Side-chain swaps in an antibody against an archaeal MoaD/ThiS family protein

The target is a MoaD/ThiS family protein from Candidatus Bathyarchaeota archaeon.

Target sequence: MTSALIKRFKFQPNKYNAVMVKIKYIGYIASIAGVSEVNIKLEEDVKVYELLPVKDRERIIALVNGKLANWNDYVKDEDTVVFMPIIGGGQCLQ

Starting antibody Fv, with heavy (H:) and light (L:) chains each numbered sequentially: VH: EVQLVESGGGLVQPGGSLRLSCAASGFSFKLYDMDWVRQAPGKGLEWVADVDLLDSDPIYNQRFKGRFTLSVDRSKNTLYLQMNSLRAEDTAVYYCAREQFPPHFLEYWGQGTLVTVSS VL: DIQMTQSPSSLSASVGDRVTITCKASQDISLSLAWYQQKPGKAPKLLIYSASFLDTGVPSRFSGSGSGTDFTLTISSLQPEDFATYYCQQYLILPLTFGQGTKVEIK

In silico complex, binder last:
Amino acid sequence: MTSALIKRFKFQPNKYNAVMVKIKYIGYIASIAGVSEVNIKLEEDVKVYELLPVKDRERIIALVNGKLANWNDYVKDEDTVVFMPIIGGGQCLQ
Amino acid sequence: EVQLVESGGGLVQPGGSLRLSCAASGFSFKLYDMDWVRQAPGKGLEWVADVDLLDSDPIYNQRFKGRFTLSVDRSKNTLYLQMNSLRAEDTAVYYCAREQFPPHFLEYWGQGTLVTVSS
Amino acid sequence: DIQMTQSPSSLSASVGDRVTITCKASQDISLSLAWYQQKPGKAPKLLIYSASFLDTGVPSRFSGSGSGTDFTLTISSLQPEDFATYYCQQYLILPLTFGQGTKVEIK
């Protein structure tokens, strides 16, 4: 794997126990991101919407640590963020 | 609103140096990768360098072989491109651009700043 | 390095025509392909990301397709404001590389 590809995915295999944000992209969102999961260390909190690779948010929900989140909520290290598409009348796949 | 404003372009003699600036606003500066891309008059686009704003770890197009140095001033939300040993073929408009987090396409572009290298 | 080859280098078309521009990558880039529009004296503007997704505010007459190595930008009904140069660009690996551009002229 080239250094450019490693940088792009922000993956540090030898540091799995480090404090990081885990981001999971479900369904077509993973195809757009080019990856289904990203682990990244943040030096400062960022907003939920900044971690989403898709610009149209209307048919996507975000979960932070298993709970429904707003797009302007803050994410910090140790959080798990999941983005998933809404199916039908606003129901998620889970 | 995301804004990128380049500055520092101008006329410089061959062998000279110039520092370009890209003032950024409207986003979490430490989350995104940023790039310099140039375009010679009447020509296509050429990637110059990339920096990960989290690590400040620049990667360069090898064609510039250490003549260009990218740096970041986080207190000013500003990206710099130091260009040394300039040659006539470095004449171009230099753009800064911000990548989307993933995927890494160039989502926002500045207006560009013109660098002219001539004797 | 991944080479991006666009075809044609230039074309002339009438308002209302369907215009097709192709882009070929020298190796598999999956969906990591963007299209940019550039008008004279202006910065490039993102049109399409991930091969087929329109950026916010891009008219629906623009569409993109393809995956792997072969990609297409289509303008279904050319408008006078579509006079520009179009660039494809892969973003799978560094160095980022662009096609040489396609100049679209309106007759």

Every structure and effect here comes from comparing computed predictions, and none is measured.

Candidate 1. We begin with H:L54Y and L:L92Y; residues without a prefix belong to the target. H:L54, in CDR-H2, rests against I40, while L:L92, in CDR-L3, only grazes L5. The prediction is essentially unchanged, so the starting design remains the current lead. The heavy-chain tyrosine lies against K41, and the light-chain one finds no lasting partner. One modest contact seems to replace another.

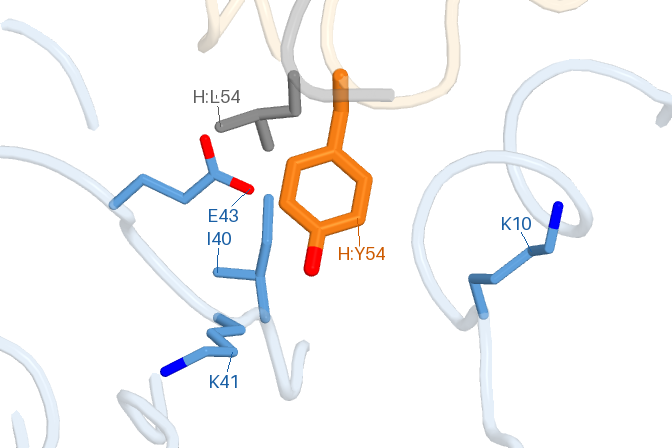
H:L54Y near target K10, I40, K41 and E43, with the old side chain gray, the new one orange and the target's residues blue. In every panel, a dashed line is a polar contact in that particular model; a bond that most other predictions lack is treated as absent in the text.

Candidate 2. H:D50Y replaces a CDR-H2 aspartate that forms a salt bridge with K7. We see neither a predicted gain nor a loss, and the swap is set aside. The tyrosine just brushes R8, but the antibody shifts: H:S28 hydrogen-bonds to E44, H:D55 pairs with K15, and L:L94 meets R8. These contacts may make up for the missing bridge.

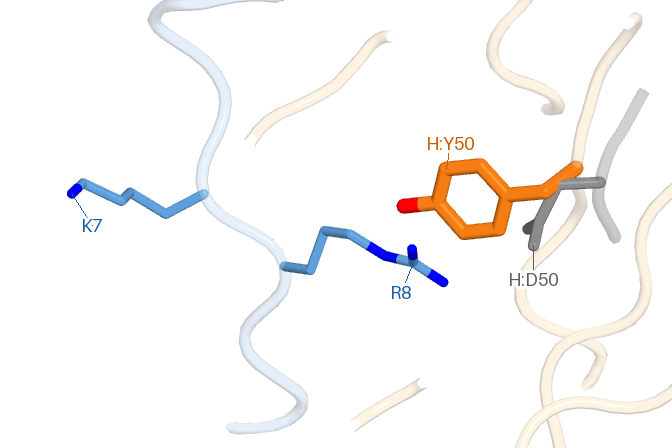
H:D50Y with target K7 and R8.

Candidate 3. Next come H:Y32W and H:D57S. The CDR-H1 tyrosine lightly touches E50, and the CDR-H2 aspartate has a backbone hydrogen bond with K7. The predicted result is level, and neither swap is kept. Tryptophan lies more fully against E50, while serine loses touch with the target. Elsewhere, H:K30 reaches E44 and L:I93 reaches S3, so small additions may offset the lost bond.

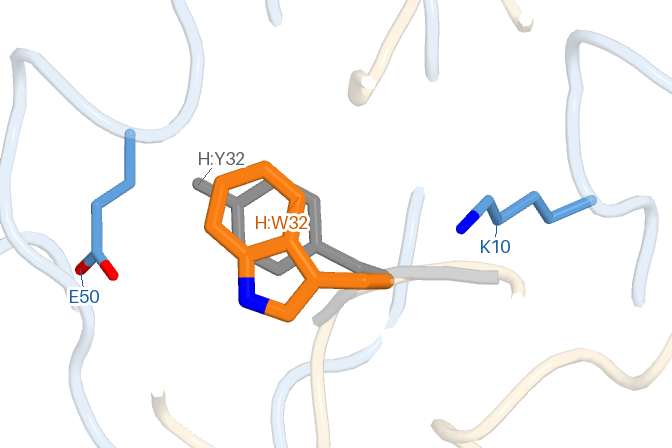
H:Y32W with target K10 and E50.

Candidate 4. L:Y91E and L:L94W both fall in CDR-L3, where L:Y91 has no stable target contact and L:L94 skims A4. The pair brings a large predicted loss and is discarded. The model cannot place the antibody reliably, leaving no new contacts to read. Perhaps the tyrosine supports neighboring loops, or tryptophan crowds the target's N-terminal segment; we cannot separate the two.

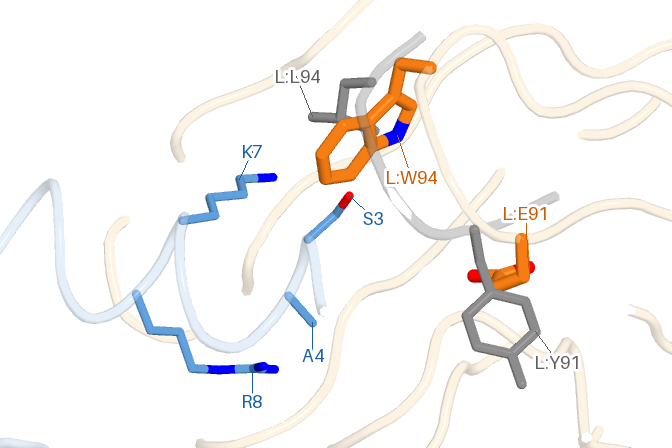
L:L94W and L:Y91E with target S3, A4, K7 and R8.

Candidate 5. Now take H:S28T with L:I93D. The CDR-H1 serine hydrogen-bonds to E50, and the CDR-L3 isoleucine makes glancing contact with T2 and A4. This is a predicted gain, and both swaps enter the current lead. In a shifted pose, threonine keeps the E50 bond, adds a backbone bond there, and nestles against E44 and V46. Aspartate hydrogen-bonds to S3, and H:Q100 meets P53. Threonine's extra methyl group and aspartate's ability to accept a hydrogen bond both plausibly help.

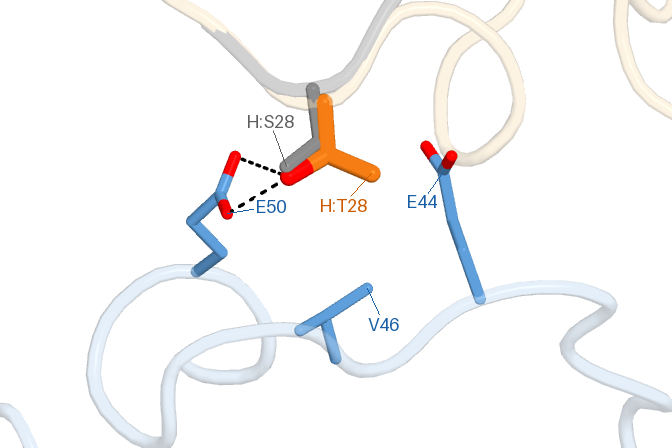
H:S28T with target E44, V46 and E50.

Candidate 6. H:F101K changes a CDR-H3 phenylalanine that sits among F11, I23, I40 and L51. A large predicted loss follows, and we keep phenylalanine. No dependable pose emerges. Because this swap comes alone, the effect belongs to this position. The likely reason is that lysine removes a broad nonpolar ring and brings a charge into greasy surroundings, where nothing compensates for stripping away its water.

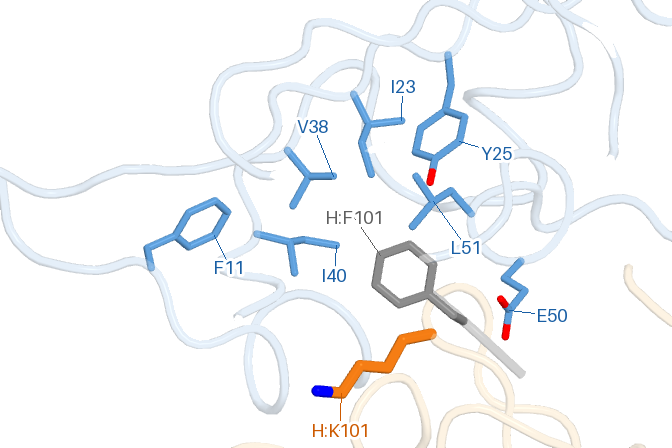
H:F101K with target F11, I23, Y25, V38, I40, E50 and L51.

Candidate 7. Here we have H:Y32S and L:L96F. In the current lead H:Y32 hydrogen-bonds to E50, while L:L96, in CDR-L3, has no regular partner on the target. The result is a predicted loss, so both are dropped. Serine loses E50, and phenylalanine only brushes A4. Although H:L31 gains V46, H:T28 gives up E44 and its backbone bond with E50, and H:Q100 leaves P53. Serine is probably too short to stand in for tyrosine.

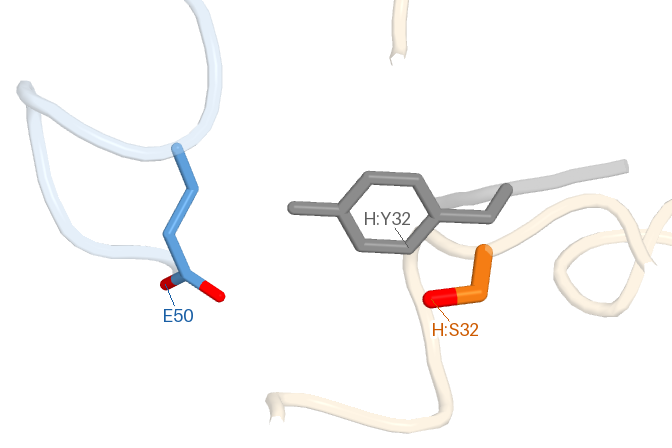
H:Y32S with target E50.

Candidate 8. H:L54R comes with L:D55V. The leucine now contacts I40 and E43, and the CDR-L2 aspartate makes a salt bridge with K55. Together they give a predicted loss and go no further. The pose is too uncertain to interpret. Valine cannot pair with the lysine's charge, and arginine may sit poorly near K10 and K41, where uncharged tyrosine seemed tolerated. Either could be responsible.

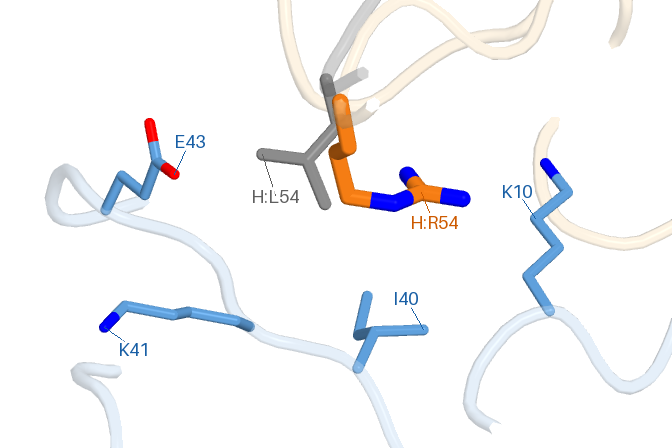
H:L54R with target K10, I40, K41 and E43.

Candidate 9. H:F101M and H:P102F alter neighbors in CDR-H3. H:F101 occupies the F11, I23, I40 and L51 cluster, and H:P102 touches Y25, A33 and P53. We get a predicted loss, and the current lead stands. Methionine retains only I40 and L51, while the new phenylalanine reaches A33, V38 and I40. In CDR-H1, H:L31 trades L51 for V46, H:T28 loses E44, and H:Y32 loses its E50 bond. Moving the ring along the loop apparently fills this surface less well.

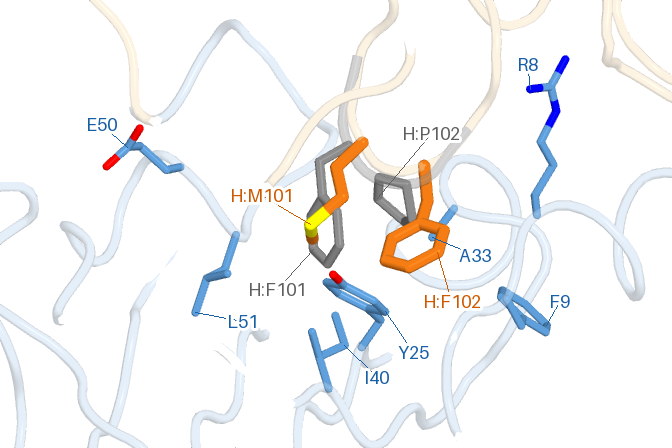
H:P102F and H:F101M with target R8, F9, Y25, A33, I40, E50 and L51.

Candidate 10. H:Y32M and L:D93N replace the residues that hydrogen-bond to E50 and S3, respectively. The model returns a predicted loss; neither is retained. Methionine merely grazes E50, and asparagine grazes A4. H:D52 picks up K10, but H:T28 again loses E44 and its backbone bond, and H:Q100 loses P53. Methionine has no hydroxyl to offer, and asparagine is a weaker acceptor than aspartate, so both may contribute.

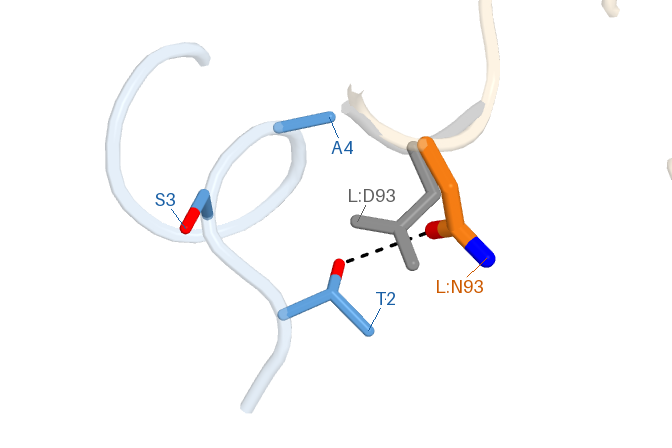
L:D93N with target T2, S3 and A4.

Candidate 11. Consider H:F29N with L:D93E. H:F29, in CDR-H1, makes no consistent target contact, whereas L:D93 bonds to S3. This is a predicted loss, and we leave both behind. The antibody has no well-defined placement. A phenylalanine at this position commonly points inward and supports the loop, which asparagine might fail to do. Glutamate keeps the charge but may be too long for the S3 bond.

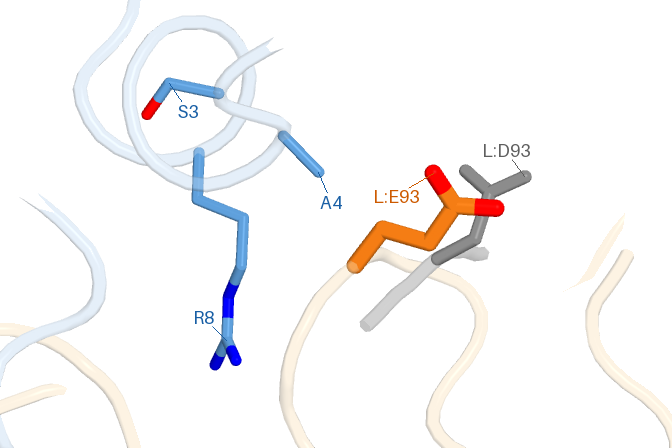
L:D93E with target S3, A4 and R8.

Candidate 12. The swaps are H:D55H and H:P103Y. The CDR-H2 aspartate lies at the fringe of K10, K15 and Y16, and the CDR-H3 proline fits against I32, A33 and P53. The predicted loss is large, and the pair is dropped. With no trustworthy pose, we can only infer a cause: tyrosine may be too bulky beside the target's helix, or histidine may forfeit an attraction to the lysines.

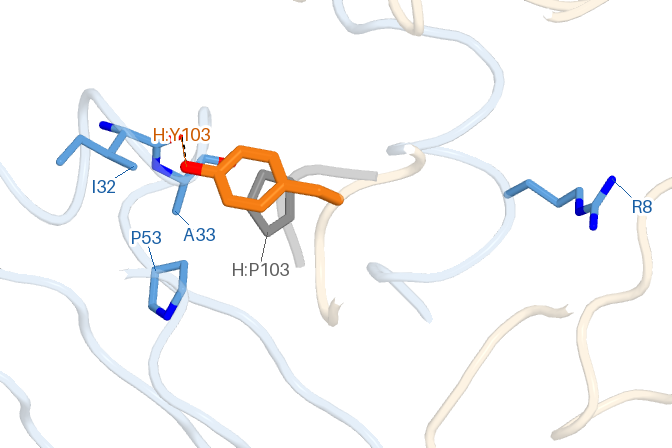
H:P103Y with target R8, I32, A33 and P53.

Candidate 13. H:F27K and H:Y32N both lie in CDR-H1, where H:F27 skims E50 and H:Y32 hydrogen-bonds to it. A predicted loss leaves the current lead in place. Lysine only brushes target Y49 and E50, forming no salt bridge, and asparagine loses contact. H:L31 gains L42 and H:E99 pairs with R8, but H:T28 loses E44 and a bond to E50, and H:K30 loses its bridge to E43. Removing both rings may unsettle the loop.

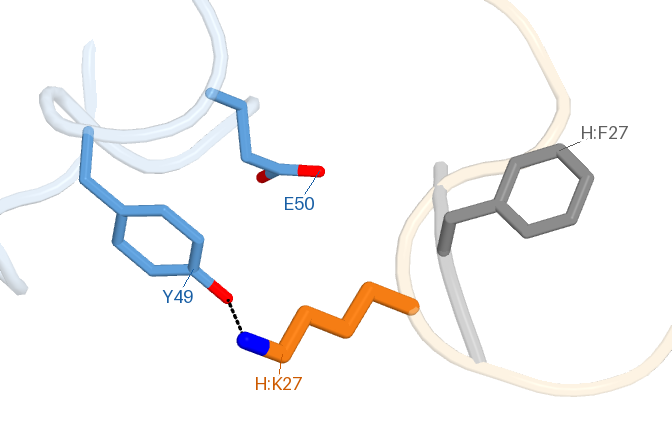
H:F27K with target Y49 and E50.

Candidate 14. H:Y32I replaces the same tyrosine that bonds to E50, and H:D52S replaces a CDR-H2 aspartate lightly touching K10. The combination is a predicted loss and is not kept. Isoleucine holds no contact, and serine grazes R8. H:D33 pairs with R8, and H:F101 and H:P102 reach F9, yet CDR-H1 loses contacts with E43, E44 and L51. These repeated losses suggest that position 32 wants a large aromatic residue, though it never changes alone.

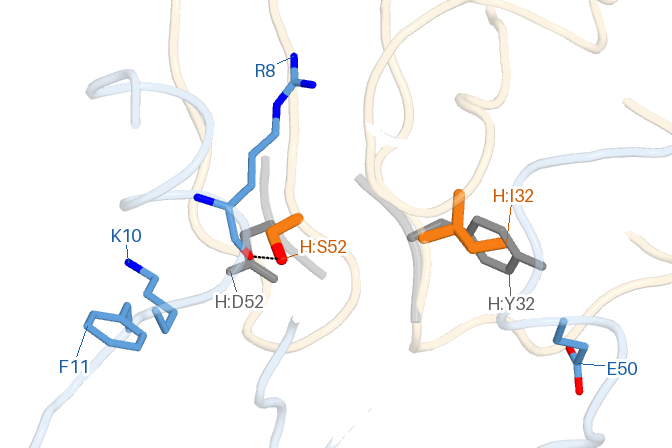
H:D52S and H:Y32I with target R8, K10, F11 and E50.

Candidate 15. Now we have H:I59Q and H:P102L. H:I59, in CDR-H2, has no steady partner in the current lead, and H:P102 touches Y25, A33 and P53. Here is a predicted gain, and both swaps are carried forward. Glutamine also stays clear of the target, while leucine lies against F9 and Y25. H:E99 gains a bridge to R8, although H:Q100 leaves P53 and H:P103 leaves A33. Leucine may suit this nonpolar surface better than proline or the bulkier phenylalanine, but an indirect effect of glutamine remains possible.

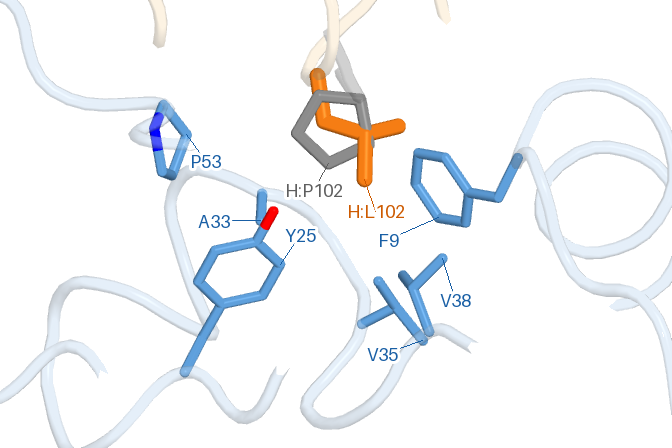
H:P102L with target F9, Y25, A33, V35, V38 and P53.

Candidate 16. H:P103V changes only the neighboring proline, which now contacts I32 and P53. The predicted gain is large, making this the current lead. Valine settles against A33, H:L102 reaches V38, H:Q100 regains P53, and H:K30 bonds to the backbone of L42. Meanwhile, H:Q100 loses its bond to the L52 backbone, and L:S50 leaves I32. Valine probably frees the loop from proline's rigid ring while staying compact, as tyrosine does not.

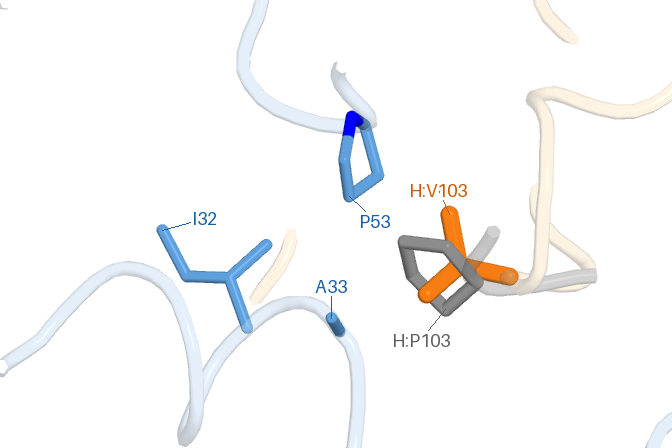
H:P103V with target I32, A33 and P53.

Candidate 17. L:F53Y adds a hydroxyl to a CDR-L2 ring that rests on Y28 and I32. The prediction hardly moves, so phenylalanine stays. Tyrosine touches the same helical residues and makes no new hydrogen bond, while L:L94 slips away from A4. The ring appears to do the work here.

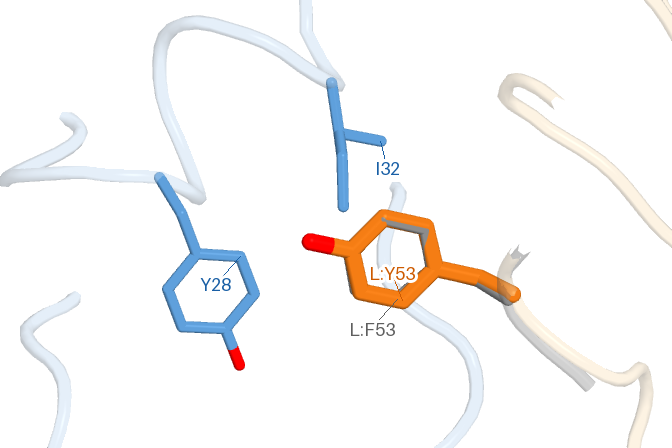
L:F53Y with target Y28 and I32.

Candidate 18. H:E107P comes with L:L92I. The CDR-H3 glutamate lies against K55 and forms a salt bridge with it, and the leucine skims S3, A4 and L5. The pair yields a predicted gain and joins the current lead. Proline still touches K55, without the bridge, and isoleucine only grazes A4. H:Y32 bonds to the E50 backbone and H:Q100 to the backbones of L52 and V54, while H:V103 loses A33 and L:L94 loses A4. Proline may hold CDR-H3 in a useful shape, though neither swap is tested alone.

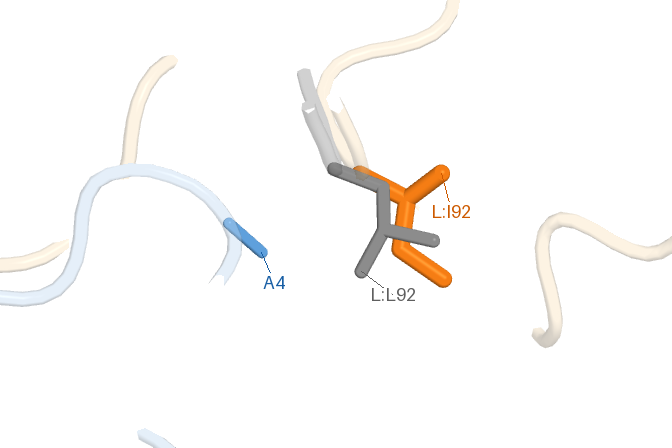
L:L92I with target A4.

Candidate 18 is the best design overall, with a large predicted gain over the start and a confidently modelled interface. It carries H:S28T, H:I59Q, H:P102L, H:P103V, H:E107P, L:L92I and L:I93D.

Final sequence: VH: EVQLVESGGGLVQPGGSLRLSCAASGFTFKLYDMDWVRQAPGKGLEWVADVDLLDSDPQYNQRFKGRFTLSVDRSKNTLYLQMNSLRAEDTAVYYCAREQFLVHFLPYWGQGTLVTVSS VL: DIQMTQSPSSLSASVGDRVTITCKASQDISLSLAWYQQKPGKAPKLLIYSASFLDTGVPSRFSGSGSGTDFTLTISSLQPEDFATYYCQQYIDLPLTFGQGTKVEIK

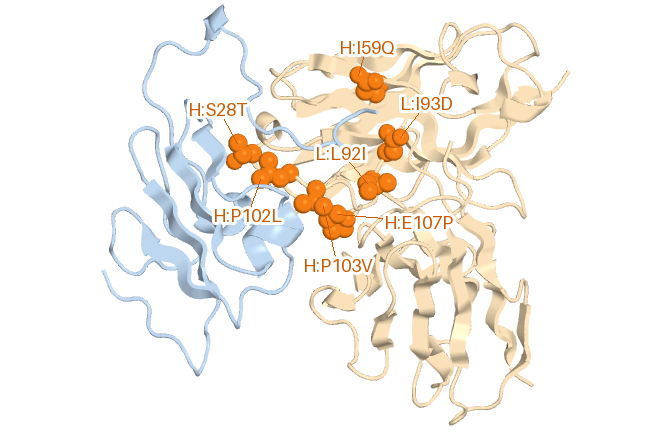
The whole final complex, with the target pale blue, the binder pale orange and side chains that differ from the start as orange spheres.

So what does this target want? At the center, the predictions favor a nonpolar CDR-H3: phenylalanine at H:101 against I23, I40, L51 and L52, leucine at H:102 against Y25, and compact valine at H:103, which ends up beside I32 and P53. Valine is the clearest single improvement. An aromatic ring at L:53 covers Y28 and I32.

Around that center, they favor well-placed polar groups. H:T28 and H:Y32 hydrogen-bond to E50, H:K30 pairs with E43, and H:Q100 bonds to the backbone of L52 and V54. Aspartates meet the target's lysines: H:D33 at K7, H:D52 and H:D57 at K10, and L:D55 at K55, which L:Y49 also holds. Some bridges are expendable, since those from H:D50 and H:E107 can go without a predicted loss.

Above all, the predictions argue against lysine's charge at H:101. More tentatively, because these swaps come in pairs, they disfavor nonaromatic residues at H:32, bulky rings at H:102 or H:103, exchanging L:D93 for asparagine or glutamate, and putting polar residues in place of rings that may support the loops, such as H:F27, H:F29 and L:Y91.